Scientist: A leucine in a proline-rich loop stands out at this site on the target, gamma-glutamylcyclotransferase from Rubrobacteraceae.

The target sequence is: MFFYGTLKRGRRNHHYCGGALRVHEATVEGTLYDLPEGYPALVVPGQNILDVGTEDPLRDAETRRDPGQLPAPEPEGPVVFGELYAFDDPEKRLPAIDHLEGFVTGDPASPYRRVLIPARTDHGATVLAWAYVIREARGTHLPGGRWPA

The starting minibinder is: SRRERVRAALRALLAALEAREDDRVKALFQRVVRAYRRSGINSGKIFRLMLRLYVHFNKFDKLYEAGRDNDENRRLMIGAIRSLLDAIPSENQ

A model of the two together, with the target as the first chain:
């Protein structure tokens, strides 16, 4: 999973990430906003969305694979900096974090979605990661792609 | 040309999917990946389409190995391959 806000190391919700098998710094293509509620939100290009999260956390955990054999070009737009987390408890972890992030599974009108997008690790590898996004930009644009700014 | 090798690999995979030759799909997909890696193609659009094909293939192949209905992922793979062929023009187009 890719986290860019309050779940990151040293931030107020990081305790939801307990028991992570691995953590890496990473980037995704997208734009970051600082919301008046005091947390960030991510918008990503629609063409980068490879899958959408479901009510079945085992199905969602199984779709994440490393496409490291596919050479990746340079990003075409702005990037957002965050952290990649690997967990071994998707049945418990995904519903808990979905609830925290405000993703309503099975609701096509949900303003927040969990989506599968490409991420680039700090070692240059491409991985597919679940991330929480909003459909429409709002709040204050963070042009550096980092929260807090 | 290396671009024509990618197109040829894509057309072979497409034909097998349309003919429901599911036992050949994994090997033909691996041929597409090899041709793409060797192609030198440096396009974000083509890369995203390859990622879509990769995701649809993984779901297709998992369902195939389980003896389960994979027709949705067959259709999604076919769509991704047709988009790739449109994005990688023939030298004669």
């Amino acid at each position: 999973m890719f986290f860019y806000g309050t779940l990151k190391r040293g931030r107020r919700n990081h305790h939801y990430c307990g028991g992570a098998l691995r953590v890496h710094e990473a980037t995704v293509e997208g734009t970051l906003y600082d919301l008046p509620e005091g947390y960030p939100a991510l918008v990503v290009p629609g063409q980068n969305i490879l899958d959408v999260g479901t009510e079945d956390p085992l199905r969602d955990a199984e779709t994440r694979r490393d496409p490291g054999q596919l050479p990746a070009p340079e990003p075409e737009g702005p990037v957002v900096f965050g952290e990649l987390y690997a967990f071994d408890d998707p049945e418990k972890r995904l519903p808990a974090i979905d609830h925290l992030e405000g993703f309503v599974t099975g609701d096509p009108a949900s303003p927040y979605r969990r989506v599968l997008i490409p991420a680039r690790t700090d070692h240059g590898a491409t991985v597919l990661a679940w991330a929480y996004v909003i459909r429409e930009a709002r709040g204050t644009h963070l042009p550096g792609g980092r929260w807090p700014a | 040309s290396r671009r024509e090798r990618v197109r040829a690999a894509l057309r072979a995979l497409l034909a097998a999917l349309e003919a429901r030759e599911d036992d050949r799909v994994k090997a033909l997909f691996q041929r597409v990946v090899r041709a793409y890696r060797r192609s030198g193609i440096n396009s974000g659009k083509i890369f995203r389409l390859m990622l879509r094909l990769y995701v649809h293939f993984n779901k297709f192949d998992k369902l195939y190995e389980a003896g389960r209905d994979n027709d949705e992922n067959r259709r999604l793979m076919i769509g991704a391959i047709r988009s790739l062929l449109d994005a990688i023009p023939s030298e004669n187009q």

How do they meet?

Colleague: That leucine is the target's Leu70, and the binder surrounds it with Val33 and Tyr36 from helix 2 and Phe47 and Met50 from helix 3. Helix 3 continues across the target's Leu50 and Pro67 toward its acidic Asp51 and Glu62. All the structures and outcomes here are model predictions, untested by experiment.

Scientist: Does the binder gain binding from Leu51→Val with Tyr54→His?

Colleague: No, it loses a great deal of predicted binding. In the starting helix 3, Leu51 rests against the target's Leu50, Pro67 and Pro118, while Tyr54 meets Pro67 and Leu128 and hydrogen-bonds to the Asp66 backbone. The new design has no reliable placement. Smaller side chains may leave this surface underfilled, but neither substitution can be blamed alone.

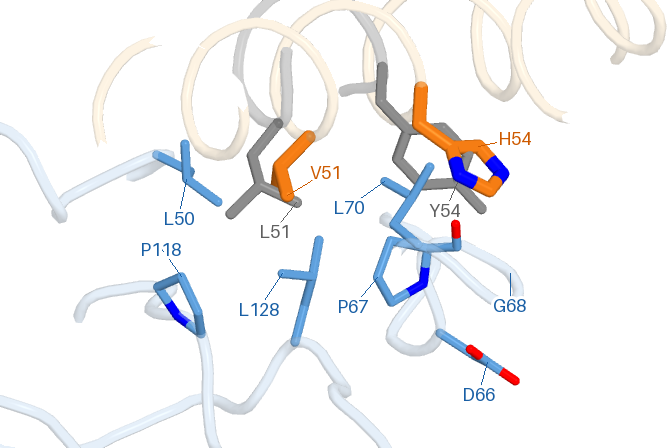
Leu51→Val and Tyr54→His, with old side chains gray, new ones orange, and target residues including Leu50, Asp66 and Pro67 blue. Here and below, any dashes link polar atoms that lie close in one sampled model; the text counts only contacts that most of the models share.

Scientist: How does Leu51→Val with Tyr54→Lys fare against the starting design?

Colleague: It is predicted to fare far worse, again without a dependable bound arrangement. Lysine could in principle pair with the target's Asp66, but it lacks tyrosine's broad packing face. Both designs contain Val51, so the valine could also be responsible.

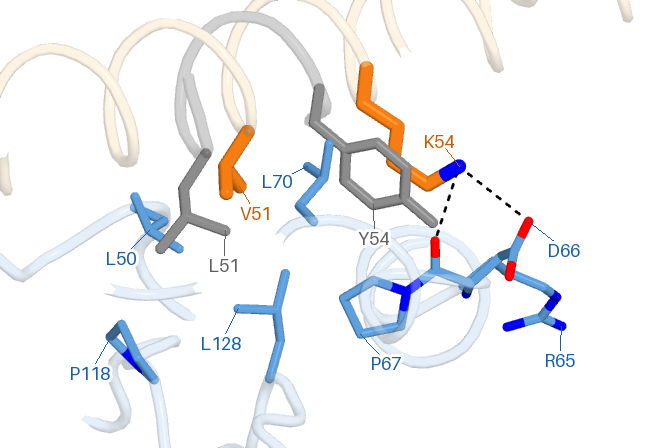
Leu51→Val and Tyr54→Lys near the target's Leu50, Asp66 and Pro67.

Scientist: Up, down or flat: how does Leu51→Tyr alone affect binding?

Colleague: Down, in the prediction. Tyrosine keeps contact with the target's Leu50 and Pro67 and trades Pro118 for Leu128. Despite some added packing elsewhere, the binder's Arg48 loses its salt bridge to target Glu76, and its Arg52 loses hydrogen bonds to the target backbone at Gln47 and Ile49. The larger ring may shift the helix.

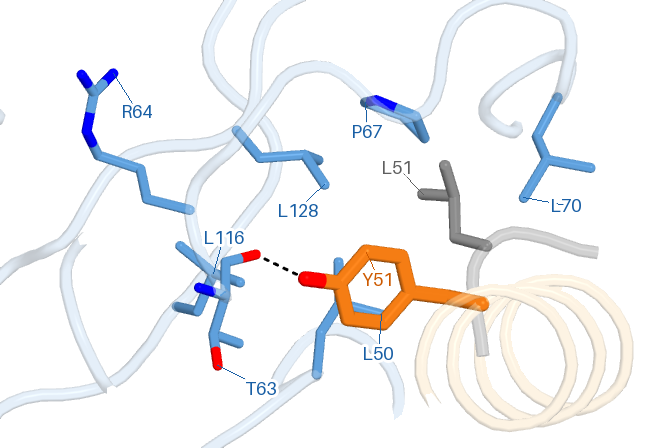
Leu51→Tyr among the target's Leu50, Pro67 and Leu128.

Scientist: Should Leu51→Phe count as a gain in binding?

Colleague: No, predicted binding falls sharply, and the binder cannot be placed with confidence. Phenylalanine is hydrophobic too, so the patch around the target's Leu50 seems to select for leucine's size and shape.

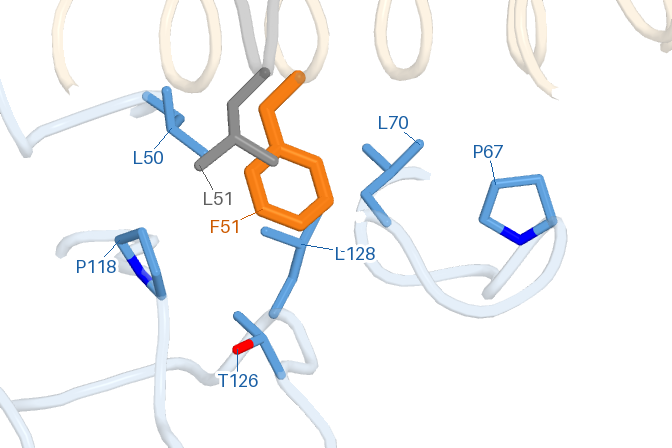
Leu51→Phe beside the target's Leu50, Pro67 and Pro118.

Scientist: How does the neighboring substitution, Met50→Gln, compare?

Colleague: It fares about equally in the model, so methionine stays. Met50 lies against the target's Leu70, whereas the more polar glutamine only grazes it. The binder's Val33 and Phe47 also let go of Leu70, while its Leu51 picks up target Leu128, perhaps compensating.

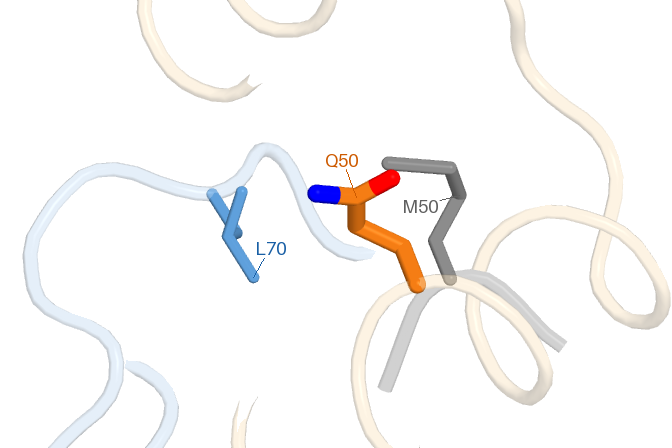
Met50→Gln next to the target's Leu70.

Scientist: Is binding up, down or flat with Arg48→Leu and Lys62→Arg, both in helix 3?

Colleague: Flat, as computed, and neither is kept. Leu48 still touches the target's Asn48 but gives up Gln47 and the Glu76 salt bridge. Arg62 contacts target Glu62 without lysine's salt bridge. Either those bridges contribute little, or new contacts, including a hydrogen bond from binder Tyr54 to the target's Arg65 backbone, offset them.

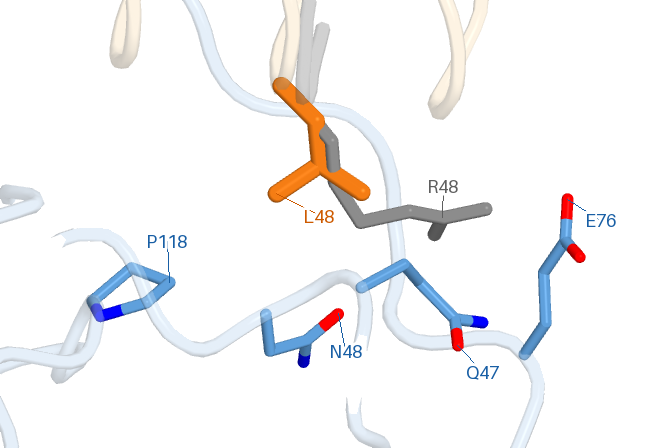
Arg48→Leu near the target's Gln47, Asn48 and Glu76.

Scientist: Is Phe47→Val with Arg48→Tyr a gain-of-binding design?

Colleague: Yes, it gains predicted binding and becomes the current lead. Val47 keeps the target's Pro71 and Pro73 but releases Leu70 and Ala72. Tyr48 gives up the Glu76 salt bridge, hydrogen-bonds to target Asn48 and lies against Pro73 and Pro118, whose rings make good partners for an aromatic side chain. The binder's Leu51 moves from target Pro118 to Leu70 and Pro73. This repacking may explain the gain, though the credit cannot be divided between the substitutions.

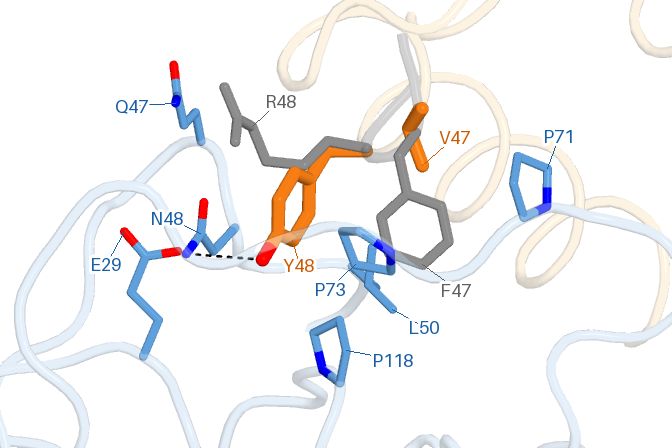
Phe47→Val and Arg48→Tyr with the target's Asn48, Pro71, Pro73 and Pro118.

Scientist: How does Leu51→Arg fare against this current lead?

Colleague: Far worse, the model predicts, with no credible bound position. Leu51 sits among the target's Leu50, Pro67, Leu70 and Pro73, and burying a long, charged side chain among those nonpolar groups is probably costly.

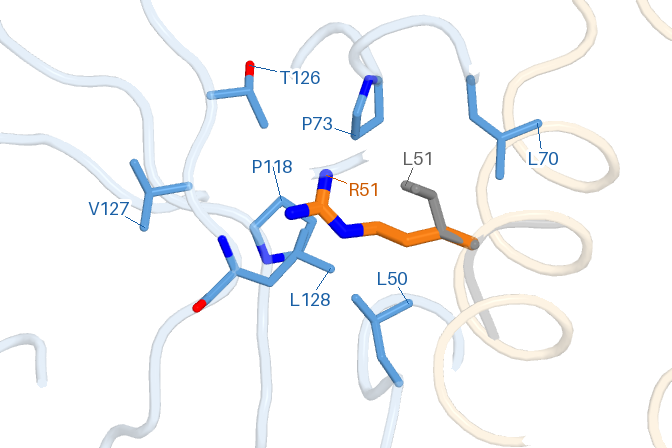
Leu51→Arg laid onto the earlier design's pose, near the target's Leu50, Leu70 and Pro73.

Scientist: Up, down or flat for Arg52→Met with Val55→Leu, further along helix 3?

Colleague: Down steeply in predicted binding, and the placement becomes uncertain. Arg52 hydrogen-bonds to the target backbone at Gln47 and Ile49, which methionine's side chain cannot do. Val55 fits against the target's Leu50, Asp51 and Leu116, where leucine may be crowded. Either or both could explain the loss.

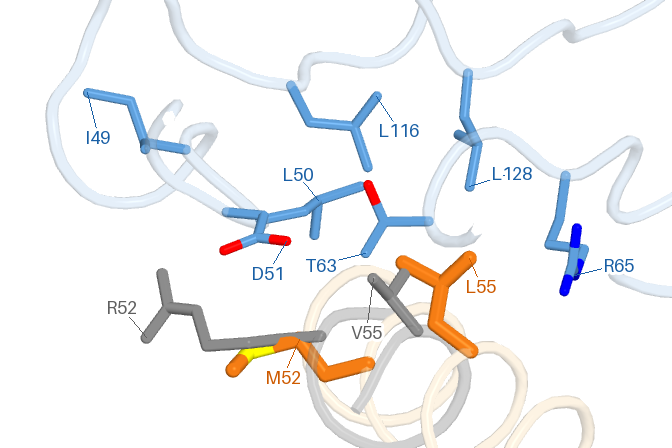
Arg52→Met and Val55→Leu near the target's Ile49, Leu50, Asp51 and Leu116.

Scientist: Does Arg37→Lys in helix 2 gain binding?

Colleague: No, the predicted effect is neutral, and arginine stays. Lysine keeps the charge and the packing against the target's Gln69 but loses the hydrogen bond to its backbone, suggesting that bond matters little.

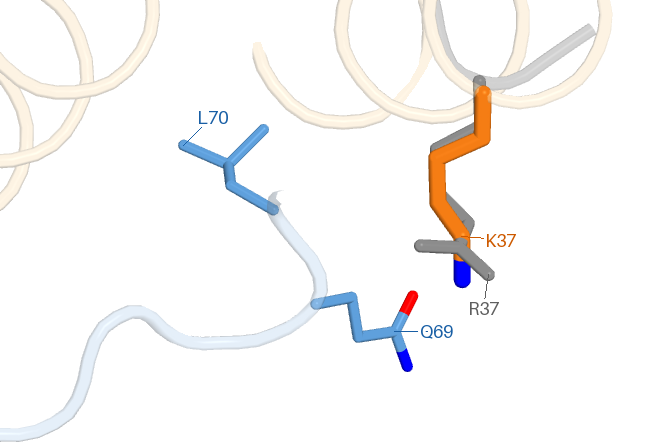
Arg37→Lys beside the target's Gln69 and Leu70.

Scientist: How does Asn58→Tyr in helix 3 compare with the current lead?

Colleague: About equally in the prediction, so it is not adopted. Asparagine touches the target's Arg64, and the larger tyrosine also reaches Thr63. Meanwhile the binder's Tyr54 loses hydrogen bonds to target Asp66 and the Gly68 backbone, which may cancel any benefit.

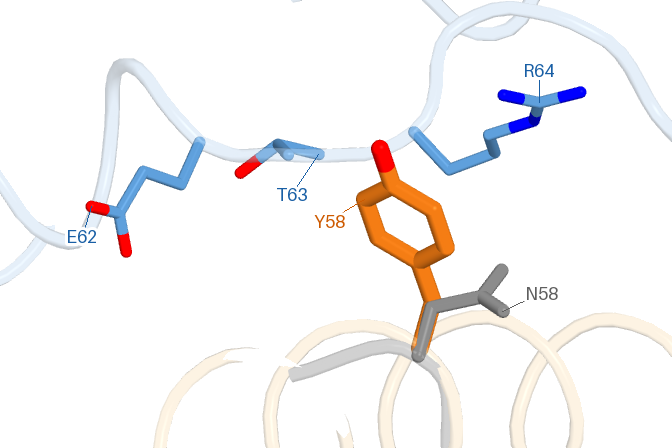
Asn58→Tyr alongside the target's Glu62, Thr63 and Arg64.

Scientist: Which way does binding go with Val33→Trp in helix 2?

Colleague: Far down, according to the model. Tryptophan keeps valine's contact with the target's Leu70 and adds Pro67. However, the binder's Met50 comes off Leu70, its Arg52 comes off target Leu50, and its Tyr54 loses a hydrogen bond to target Arg64. The bulky ring seems to make room at its neighbors' expense.

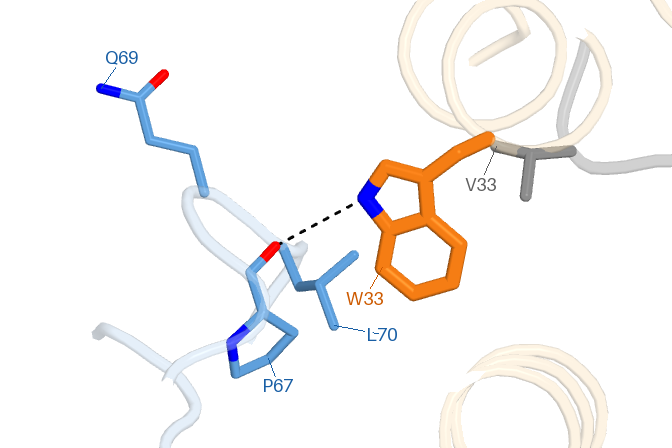
Val33→Trp near the target's Pro67, Gln69 and Leu70.

Scientist: Should Val47→Leu be considered a gain?

Colleague: Yes, predicted binding improves, and this design becomes the current lead. Leucine touches the same target residues as valine, Pro71 and Pro73. The binder's Tyr48 adds target Gln47, while its Leu51 loses Pro67. Leucine's longer reach may fit the prolines more snugly, though the contacts alone do not settle why it helps.

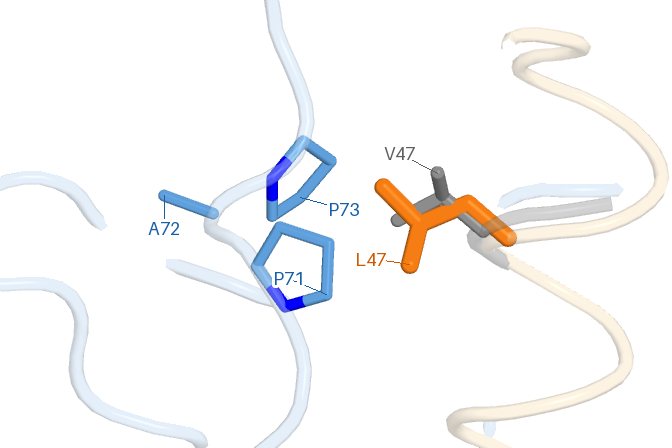
Val47→Leu against the target's Pro71, Ala72 and Pro73.

Scientist: How does Tyr36→Ile in helix 2 fare on that background?

Colleague: It is predicted to fare worse. Tyrosine spans the target's Leu70 and Pro71, while isoleucine reaches only Pro71. The binder's Val33 picks up target Gln69 and Leu70, but apparently cannot replace the ring's coverage, and its Tyr48 loses Gln47.

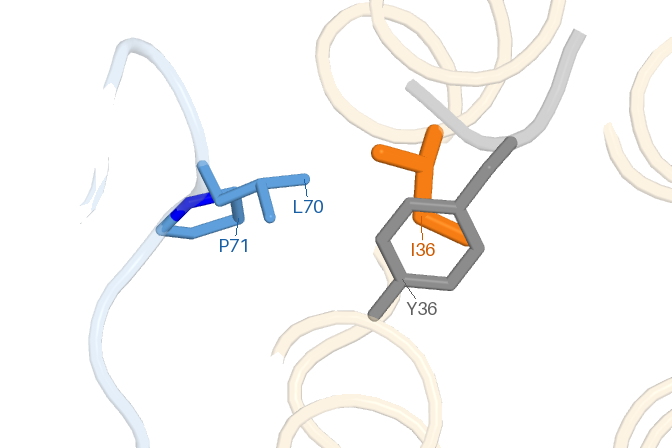
Tyr36→Ile beside the target's Leu70 and Pro71.

Scientist: Up, down or flat for Arg37→Lys, now with Leu47 in the binder?

Colleague: Flat in the model, so arginine remains. It packs against and hydrogen-bonds to the target's Gln69, whereas the shorter lysine merely brushes that residue. This contact again appears dispensable.

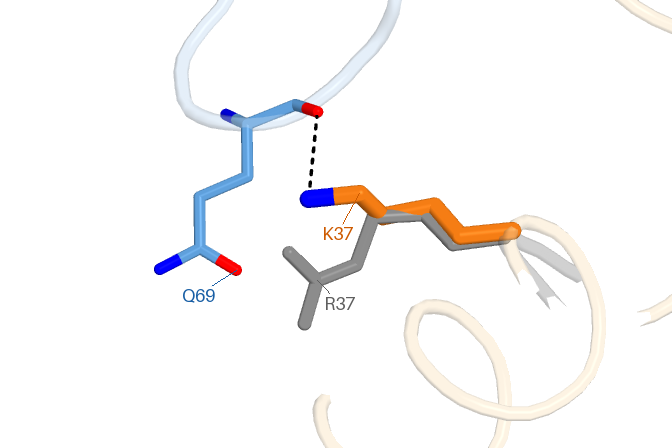
Arg37→Lys next to the target's Gln69.

Scientist: Does Tyr54→Leu with Arg68→Glu gain binding?

Colleague: No, the predicted loss is large. Leu54 still meets the target's Pro67 and Leu70 but cannot make tyrosine's hydrogen bonds to Asp66 and Gly68. In a binder loop, Arg68 forms a salt bridge with target Glu62, whereas glutamate has the same charge as that partner and finds no lasting contact. New hydrogen bonds from binder Asn58 to the target backbone do not rescue the design. Both substitutions could contribute.

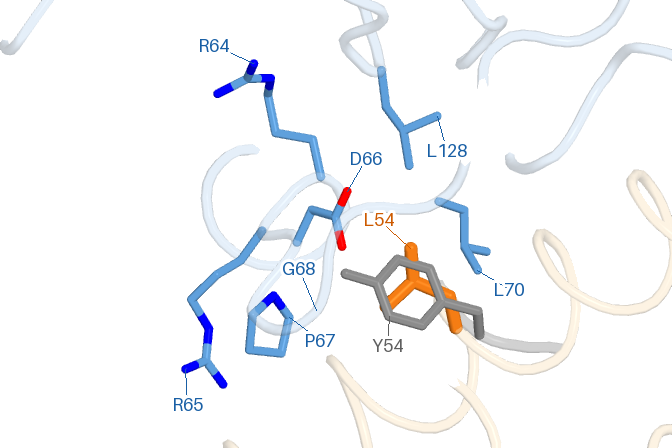
Tyr54→Leu near the target's Asp66, Pro67, Gly68 and Leu70.

Scientist: How does Lys62→Asn compare with the current lead?

Colleague: It fares worse in the prediction. Lysine lies against the target's Glu62, which the short, neutral asparagine hardly reaches, and the binder's Lys59 loses its hydrogen bond to target Thr63. Length or positive charge may matter here, consistent with arginine being tolerated in the earlier paired design.

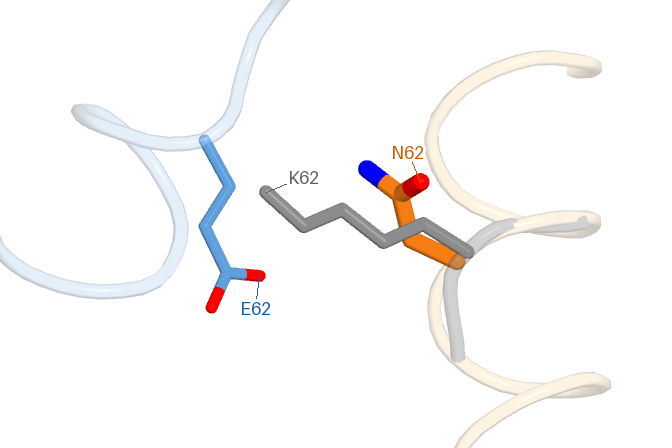
Lys62→Asn beside the target's Glu62.

Scientist: Which design is best overall?

Colleague: The one carrying Phe47→Leu and Arg48→Tyr relative to the start. It is predicted to bind far better than the starting design, with a confidently modelled interface.

Its sequence is: SRRERVRAALRALLAALEAREDDRVKALFQRVVRAYRRSGINSGKILYLMLRLYVHFNKFDKLYEAGRDNDENRRLMIGAIRSLLDAIPSENQ

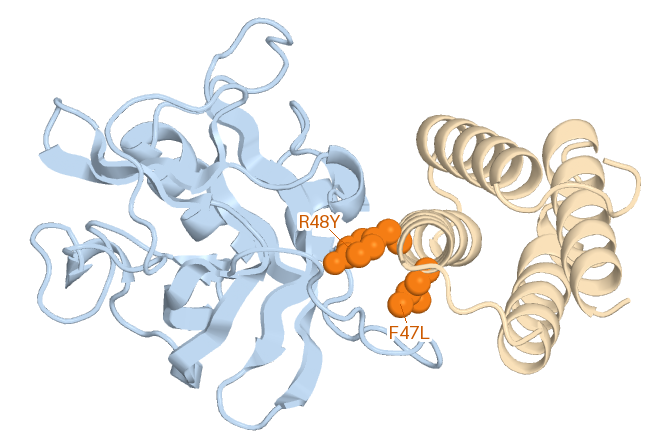
The whole final complex, with the target pale blue, the binder pale orange, and the binder's changed side chains, Leu47 and Tyr48, as orange spheres.

Scientist: So what does this target want from a binder?

Colleague: The predictions favor closely fitted packing against its leucines and prolines, mostly from helix 3. In the binder, that means leucine at 47 and tyrosine at 48 around target Pro73, leucine at 51 between target Leu50 and Leu70, and a broad ring at 36 over Leu70 and Pro71.

They also favor a long, positive side chain at binder position 62. The binder's hydrogen-bonding Arg52 and Tyr54, compact Val55 and positive Arg68 look worth keeping, although that evidence comes from paired substitutions. Its positions 37, 50 and 58 tolerate the replacements tried.

The predictions argue against aromatic rings or arginine at 51, tryptophan's bulk at 33, and shorter side chains such as isoleucine at 36 or asparagine at 62. An added contact seems to offer little when it displaces those around it.